Side-chain swaps in a minibinder against a spore coat protein U domain

The target is a spore coat protein U domain-containing protein from a Planctomycetota bacterium.

Target sequence: MKLFASITLAVSLLAGAASAQNVISGSGCSGFSIGFSGAPQIGSSYTLSCSGGPASGPLALFIGLPDPTGTDITFIGATSCSIYINLSFLATIPGLSTDGSGAFSTTVSIANNPGDVGVVIGQQFAAISIGANPLGVVTTDLLTTTIQS

Starting binder sequence: MSKKEYLKLAKKYNIKVRKEGNSVTVSGDGESLTLTKKDDGTYELSLNGEYVKEMSSEELEGYIFFFPFFVYLSD

The two are predicted to dock like this:
Amino acid sequence: MKLFASITLAVSLLAGAASAQNVISGSGCSGFSIGFSGAPQIGSSYTLSCSGGPASGPLALFIGLPDPTGTDITFIGATSCSIYINLSFLATIPGLSTDGSGAFSTTVSIANNPGDVGVVIGQQFAAISIGANPLGVVTTDLLTTTIQS
Amino acid sequence: MSKKEYLKLAKKYNIKVRKEGNSVTVSGDGESLTLTKKDDGTYELSLNGEYVKEMSSEELEGYIFFFPFFVYLSD
């Protein structure tokens, strides 16, 4: 159940109302973590990032319908990793790379479309990490974004 | 990771990869993931025997990078 009125007042006073629409949940494996800065406002942008990944390696972003329960993919060899995007509504953006510190950052621009307010988007990174587990893939926790005005 | 490299690791860690006709299944710990190439050139993904989605070859390219066992079907 939503307690928006109460939560909104408290978050606004703490200057965190914008960041409350970007929510991290779940668990990354092998120390691989998703991050963000800024608020997902129409006509604006926020920063999407990951850290703790393998250095200078192949990286992809999963985008779609968030699934906070997750699909545990240990059985295909990614030990204690989960996919937190609903598999039926998951798209990939391949061809990214972590830097020498195992991190990546990008700006997500949000069109100034009032009709997008309230749209919920899940985001999660996956990286090739040979030797981390039998599959050689690690995943971050989940960023759930709710677009706001 | 290449197909040959993945199969070597899968065997080492008791992860079963099985190709049957146009289907590849990876299984372990009572779970399974199956991709089936259909006659119309699309691919059907199933988890534990249940339908998940149908995807195009372009969508599959994003998956093969992280799920190399599916390369059996990309040829």
């Amino acid at each position: 159940m939503k307690l928006f009125a109460s939560i909104t007042l408290a978050v606004s006073l703490l200057a965190g109302a914008a960041s409350a629409q970007n929510v991290i949940s779940g668990s990354g494996c092998s120390g691989f973590s998703i991050g963000f800065s800024g608020a997902p406002q129409i006509g604006s942008s926020y920063t999407l990032s990951c850290s703790g990944g393998p250095a200078s390696g192949p990286l992809a972003l999963f985008i779609g319908l968030p699934d906070p329960t997750g699909t545990d993919i240990t059985f295909i060899g990614a030990t204690s990793c989960s996919i937190y995007i609903n598999l039926s509504f998951l798209a990939t953006i391949p061809g990214l790379s972590t830097d020498g510190s195992g991190a990546f950052s990008t700006t997500v621009s949000i069109a100034n479309n009032p009709g997008d307010v309230g749209v919920v988007i899940g985001q999660q990174f996956a990286a090739i990490s040979i030797g981390a587990n039998p599959l050689g893939v690690v995943t971050t926790d989940l960023l759930t974004t709710t677009i706001q005005s | 990771m290449s197909k040959k490299e993945y199969l070597k690791l899968a065997k080492k860690y008791n992860i079963k990869v099985r190709k049957e006709g146009n289907s590849v299944t990876v299984s372990g710990d009572g779970e399974s993931l199956t991709l089936t190439k259909k006659d119309d050139g699309t691919y059907e993904l199933s988890l534990n025997g249940e339908y998940v989605k149908e995807m195009s070859s372009e969508e599959l390219e994003g998956y093969i990078f992280f799920f190399p066992f599916f390369v059996y079907l990309s040829d």

All structures and effects on binding described here are computed predictions, not measurements.

The first step swaps Ile15Asn in a binder loop, and the variant is predicted to be a worse binder than the starting design, which remains the baseline. Ile15 rests against the target's Ile76 and Pro134, whereas asparagine holds no lasting contact. A polar amide presumably suits this hydrophobic pair poorly, and a new contact between the binder's Met1 and the target's Ile128 does not compensate.

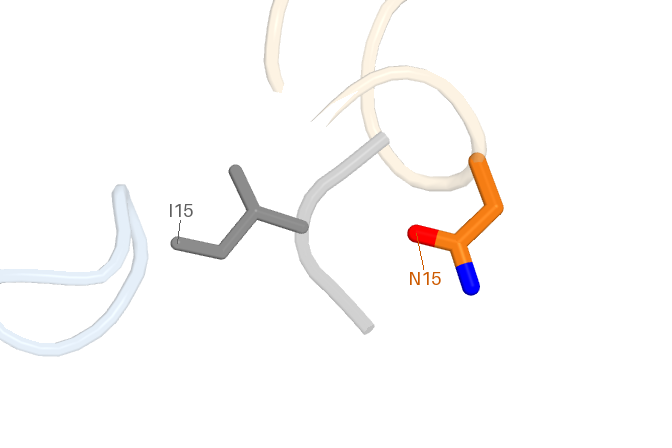
Ile15Asn, with the old side chain gray and the new one orange; target residues, blue in the close-ups, are too distant to appear here. In every panel, a dashed line is a polar contact in that particular model; a bond that most other predictions lack is treated as absent in the text.

With Glu31Val, in the binder's third strand, binding is expected to be far weaker. Glu31 lies against the target's Phe75, but the valine variant cannot be placed on the target with confidence, so its contacts offer no explanation.

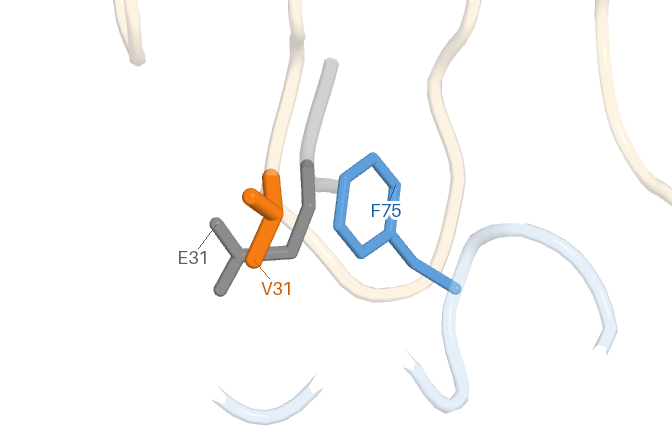
Glu31Val beside the target's Phe75.

For Leu33Ile, in the same strand, the computed verdict is a large loss. Both isomers meet the target's Phe75, although the binder's Ile15 loses the target's Pro134. Branching nearer the backbone may disturb the surrounding packing, but the contact changes seem small for such a loss.

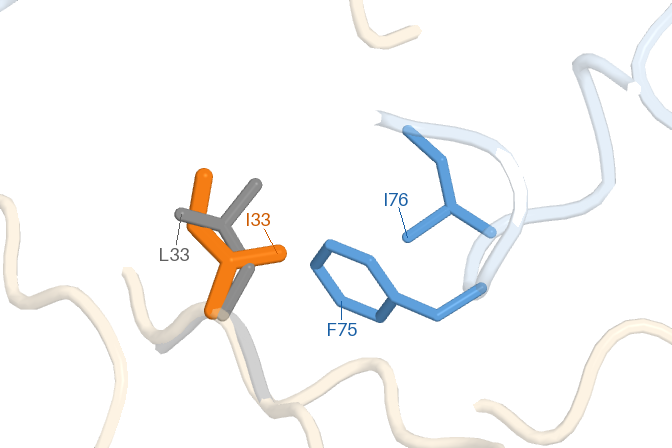
Leu33Ile with the target's Phe75 and Ile76.

Tyr6Val, in the first helix, gives a worse predicted binder than the baseline. Tyr6 hydrogen-bonds to the backbone of the target's Ile76 and leans on its Leu135. Valine, short and without a hydroxyl, does neither, and the binder's Ile15 again loses the target's Pro134. Both reach and hydrogen bonding appear useful here.

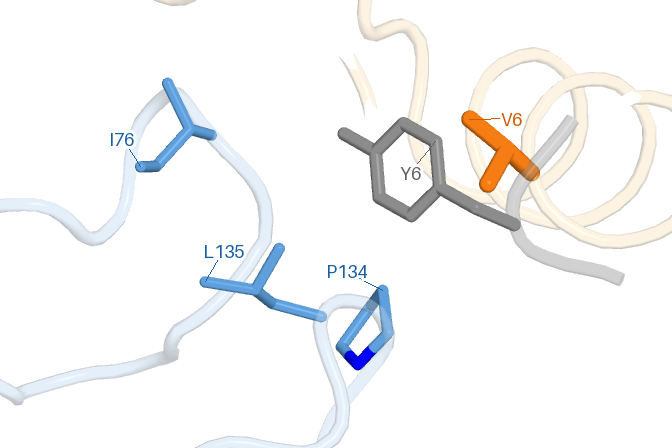
Tyr6Val with the target's Ile76, Pro134 and Leu135.

The next step combines Ser2Thr, in the N-terminal loop, with Ile64Leu, in the third helix, and is expected to bind about as strongly as the baseline. Neither position engages the target consistently before or after these conservative swaps, and the pair is not retained.

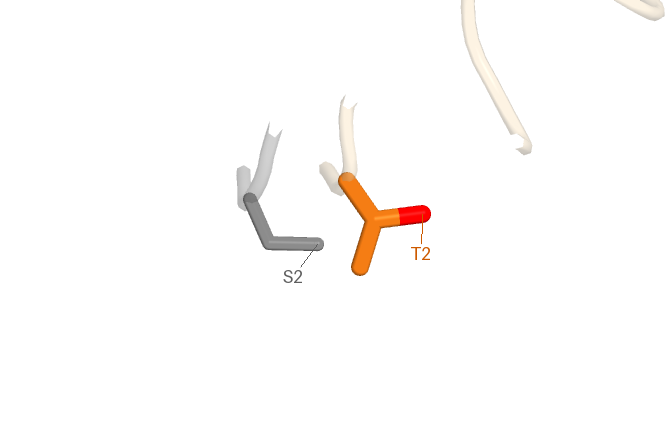
Ser2Thr, with no target residue near enough to draw.

Glu31Leu returns to the third strand, and the predicted verdict is a loss. Leucine keeps the contact with the target's Phe75, so the contacts do not account for the result. Since valine also fares badly, the glutamate's charge or polarity may matter despite its aromatic neighbour.

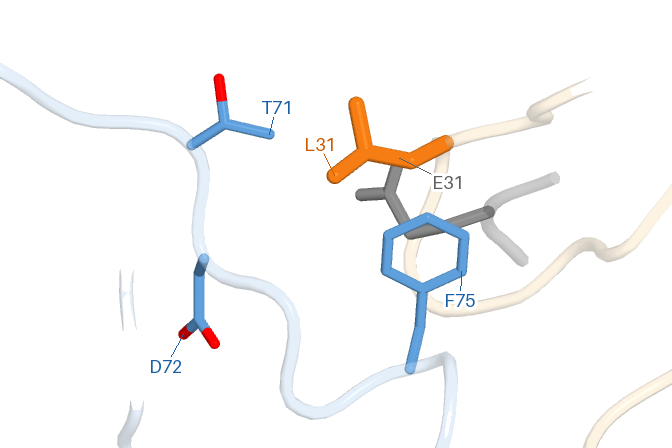
Glu31Leu with the target's Thr71, Asp72 and Phe75.

Tyr6Leu together with Gly28Ile makes a far worse binder in the prediction, with no reliable placement on the target. Leucine cannot supply the tyrosine's hydrogen bond, and isoleucine adds bulk in the second strand where glycine only grazes the target's Phe75. Either swap, or both, could be responsible.

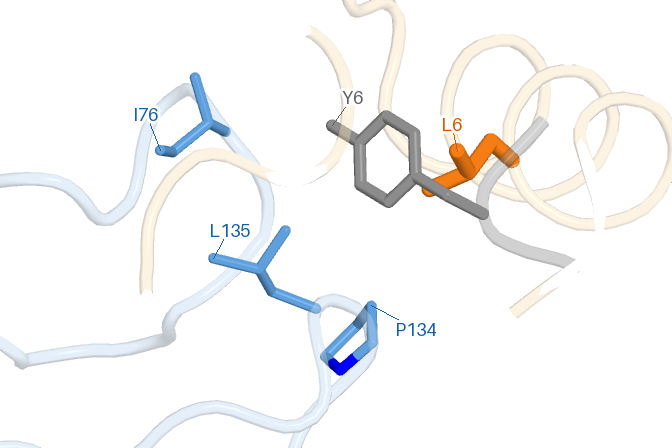
Tyr6Leu with the target's Ile76, Pro134 and Leu135.

The variant carrying Val26Ala and Leu47Tyr, in the second and fourth strands, is expected to bind about as well as the baseline, which stays unchanged. Ala26 still meets the target's Ile76, while Tyr47 reaches the target's Thr71 and Leu87 as well as Phe75, which leucine already contacts. Both swaps may be harmless, or their effects may cancel.

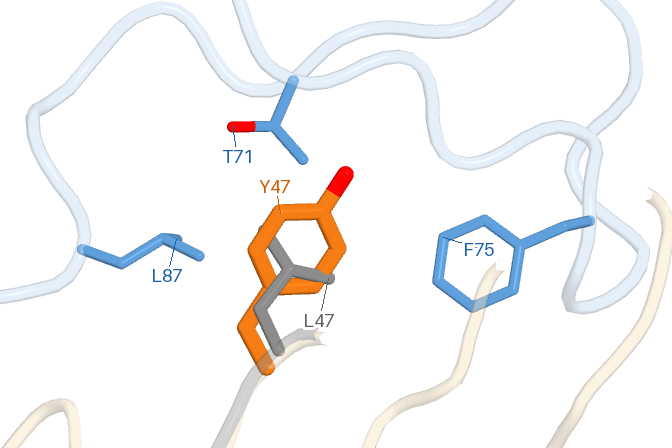
Leu47Tyr with the target's Thr71, Phe75 and Leu87.

Ser2Thr is then tried alone. The computed verdict is a gain, and the variant becomes the baseline. Threonine, like serine, has no stable target contact, but the binder's Tyr6 now also meets the target's Pro134. The benefit may be indirect, and it is not seen in the earlier pairing with Ile64Leu.

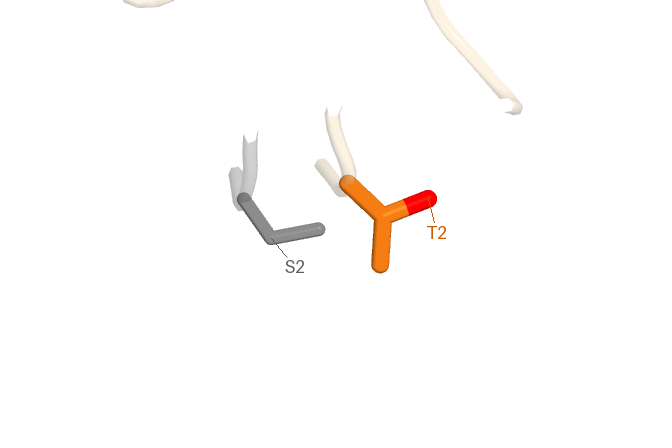
Ser2Thr alone, with no target residue in drawing range.

Met1His, in the same loop, yields a better predicted binder and is carried forward. Both side chains lie against the target's Ile130. In later models of the design, His1 also touches the target's Leu135 and hydrogen-bonds to the backbone of its Pro134. A ring that can both pack and hydrogen-bond plausibly suits this target loop.

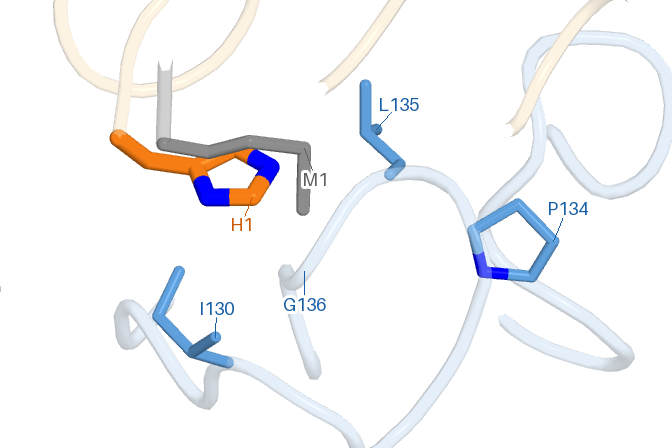
Met1His with the target's Ile130, Pro134, Leu135 and Gly136.

The Leu47Val variant is expected to bind far less strongly. In this baseline, Leu47 only brushes the target's Thr71, Phe75 and Leu87, and valine keeps just the faint Leu87 contact. Given that tyrosine is tolerated alongside Val26Ala, the position may need a minimum length, though such light contacts hardly explain so large a loss.

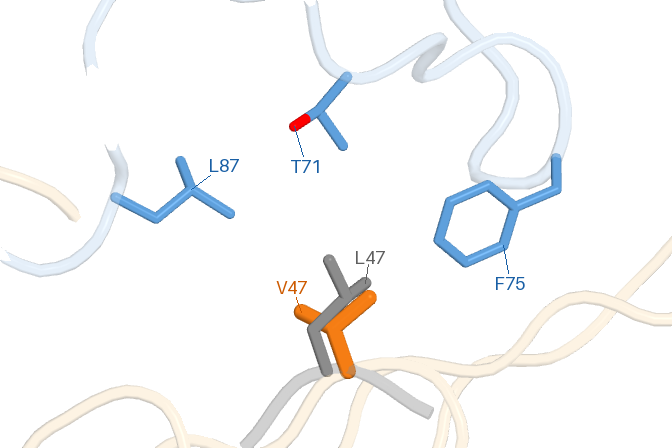
Leu47Val with the target's Thr71, Phe75 and Leu87.

For Ile64Leu with Phe66Leu, both in the third helix, the predicted verdict is a gain, and both enter the baseline. Previously, Phe66 covers the target's Ala60, Ala126, Ala127, Ile128 and Val137, while Ile64 has no settled contact. Now Leu66 disengages and Leu64 lies across the target's Leu59, Ala60, Ala126, Ala127 and Ile128. The binder's Phe65 also gains the target's Ile76. This segment appears to reseat itself, presenting leucine to the nonpolar strand surface, and neither swap can be credited alone.

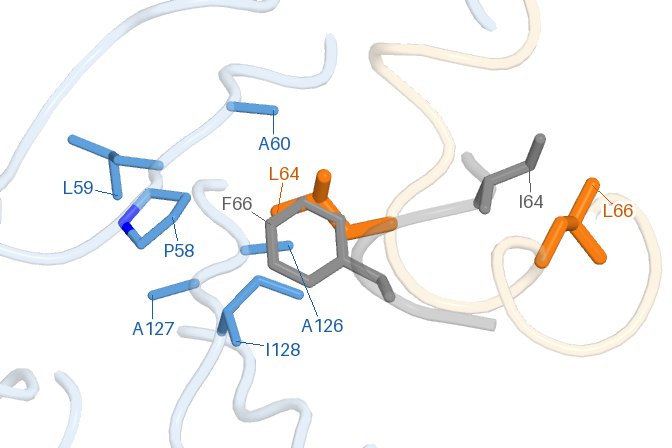
Ile64Leu and Phe66Leu with the target's Pro58, Leu59, Ala60, Ala126, Ala127 and Ile128.

His1Trp with Asp29Leu, both in loops, produces a worse predicted binder than the baseline. Tryptophan gives up the histidine's hydrogen bond and its contacts with the target's Ile130 and Leu135. Leu29 settles against the target's Thr74 and Phe75, where aspartate only skims Phe75. The lost N-terminal contacts are a plausible cause, but the swaps are not tested separately.

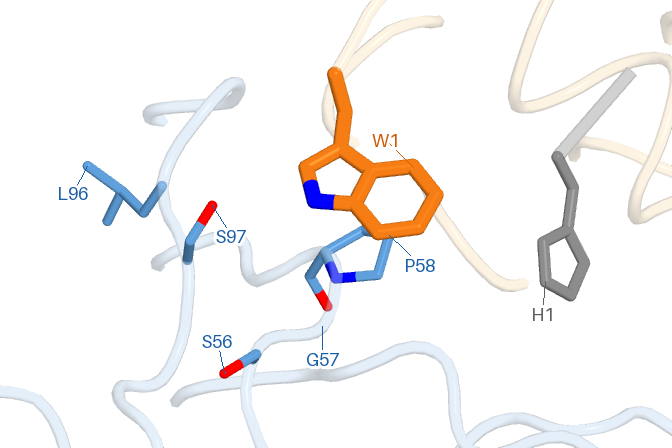
His1Trp with the target's Ser56, Gly57, Pro58, Leu96 and Ser97.

Phe67Leu, in the third helix, is expected to leave binding about the same and is not kept. Phe67 meets the target's Ile76 and Ile83 in the starting design, but in the current baseline it has no persistent contact, and neither does leucine. This probably explains the tolerance.

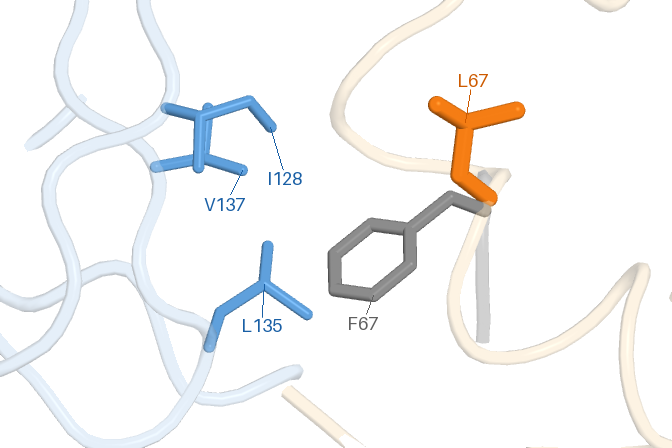
Phe67Leu with the target's Ile128, Leu135 and Val137.

For Val52Tyr, in the fifth strand, the computed verdict is a loss. Val52 fits against the target's Leu87 and Ser88 and forms a backbone hydrogen bond to Ser88. Tyrosine keeps that bond and the Leu87 contact but loses the packing against Ser88, while the binder's Leu47 gains the target's Phe75. A compact side chain seems to fit this strand better.

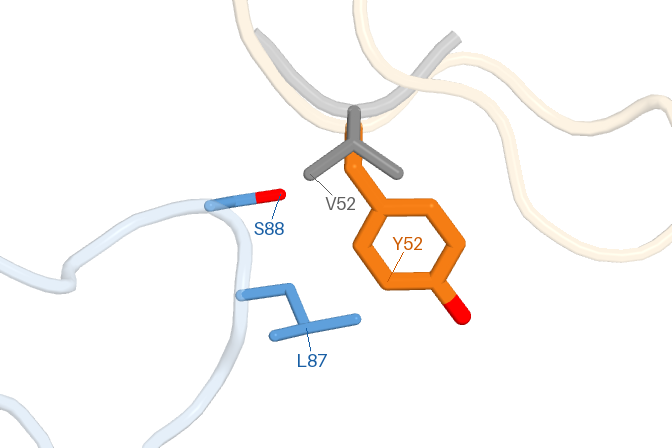
Val52Tyr with the target's Leu87 and Ser88.

Leu9Phe, in the first helix, is predicted to be a worse binder than the baseline. Both residues contact the target's Pro134, leaving the reason unclear, although the rigid ring may fit less comfortably than leucine.

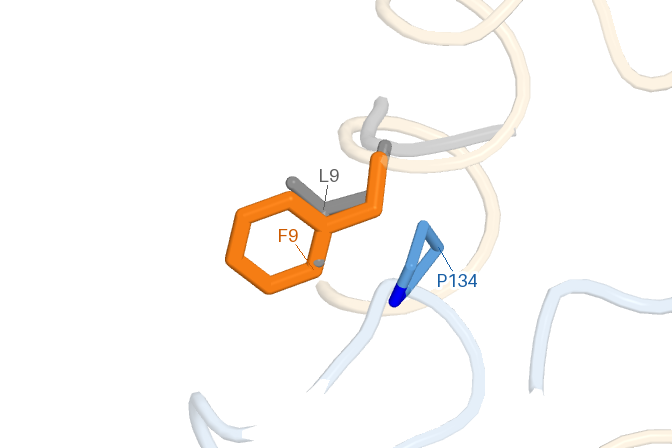
Leu9Phe beside the target's Pro134.

The Leu64Tyr variant is expected to bind less strongly. Tyrosine holds none of the leucine's contacts with the target's Leu59, Ala60 and Ala126 to Ile128, and a new contact between the binder's Ile15 and the target's Phe75 does not offset this. The larger, polar-tipped ring presumably cannot settle on that nonpolar patch.

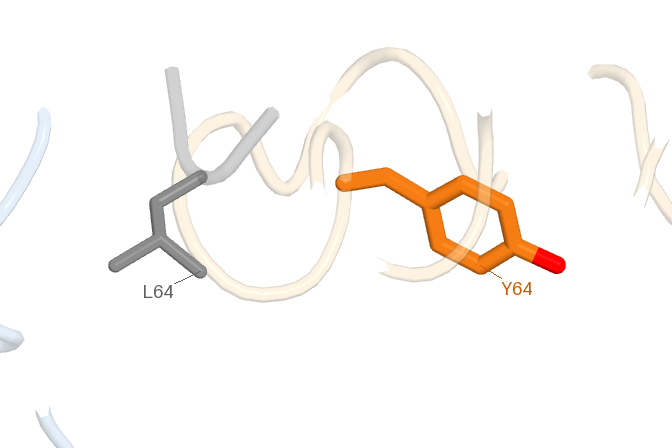
Leu64Tyr, with no target residue close enough to show.

For Lys53Tyr, in the fifth strand, the predicted verdict is a large loss. Lys53 hydrogen-bonds to the backbone of the target's Leu90. Tyrosine instead lies against the target's Ser88, which the binder's Val52 no longer packs against. A long, flexible donor seems better able to reach that backbone without disturbing its neighbour.

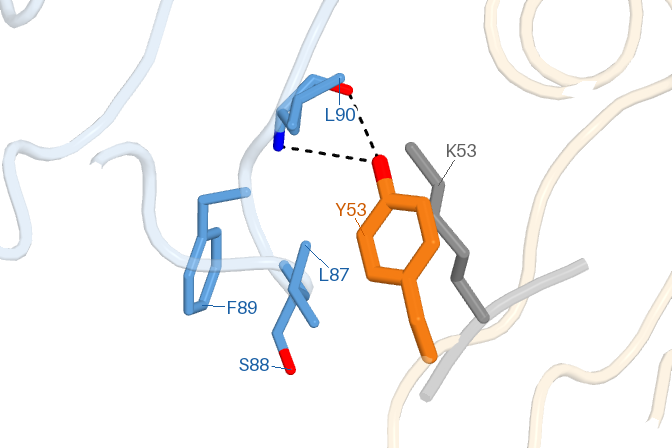
Lys53Tyr with the target's Leu87, Ser88, Phe89 and Leu90.

Tyr6Leu combined with Leu64Lys gives a far worse predicted binder. Leu6 loses the tyrosine's hydrogen bond and packing, and the charged Lys64 leaves the nonpolar patch. The binder's His1 loses its hydrogen bond to the target's Pro134, and Leu9 its contact there. The binder's Phe65 moves from the target's Phe62 to its Pro58, Leu59 and Ala60. The whole interface seems to shift, and the loss cannot be assigned to one swap.

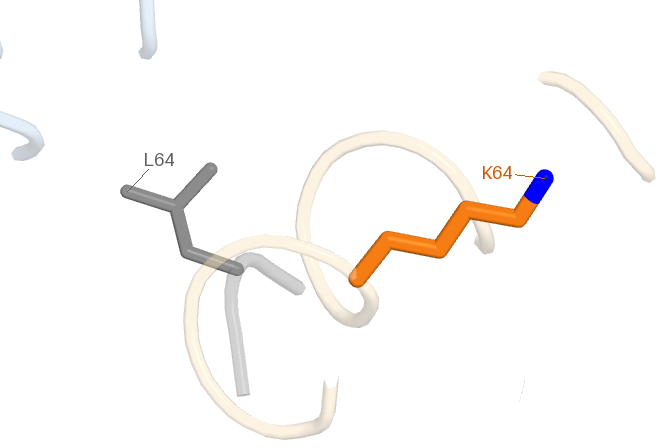
Leu64Lys, with no target residue near enough to appear.

The best design overall carries Met1His, Ser2Thr, Ile64Leu and Phe66Leu. It is predicted to bind far better than the starting design, with a confidently modelled interface.

Final binder sequence: HTKKEYLKLAKKYNIKVRKEGNSVTVSGDGESLTLTKKDDGTYELSLNGEYVKEMSSEELEGYLFLFPFFVYLSD

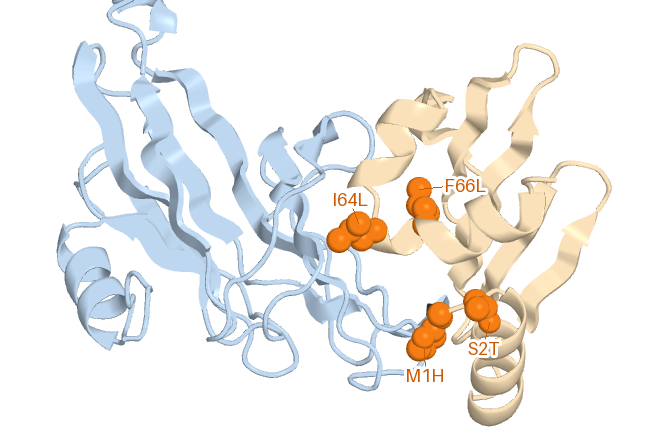
The final complex, with the target pale blue, the binder pale orange and the side chains that differ from the start as orange spheres.

The predictions favor a binder that covers the target's nonpolar surfaces with closely fitted side chains and hydrogen-bonds to the backbone around them. They favor leucine at binder position 64, accompanied by Leu66, over the target's Leu59, Ala60 and Ala126 to Ile128, with the binder's Phe65 on the target's Phe62, Ile76 and Ile83. The target's Phe75 and Ile76 are best met by the binder's Ile15, Glu31 and Leu33, and its Pro134 by the binder's Leu9. Binder position 52 needs a compact side chain, and position 47 apparently one longer than valine.

The favored hydrogen-bonding residues are the binder's His1, Tyr6 and Lys53, which reach the backbone of the target's Pro134, Ile76 and Leu90 respectively. Val52 adds its backbone bond to the target's Ser88, and Thr2 seems to help indirectly. The predictions argue against removing these bonds, making binder position 15 polar, replacing Glu31 with an aliphatic residue, switching Leu33 to isoleucine, or placing larger aromatic rings at binder positions 9, 52, 53 and 64.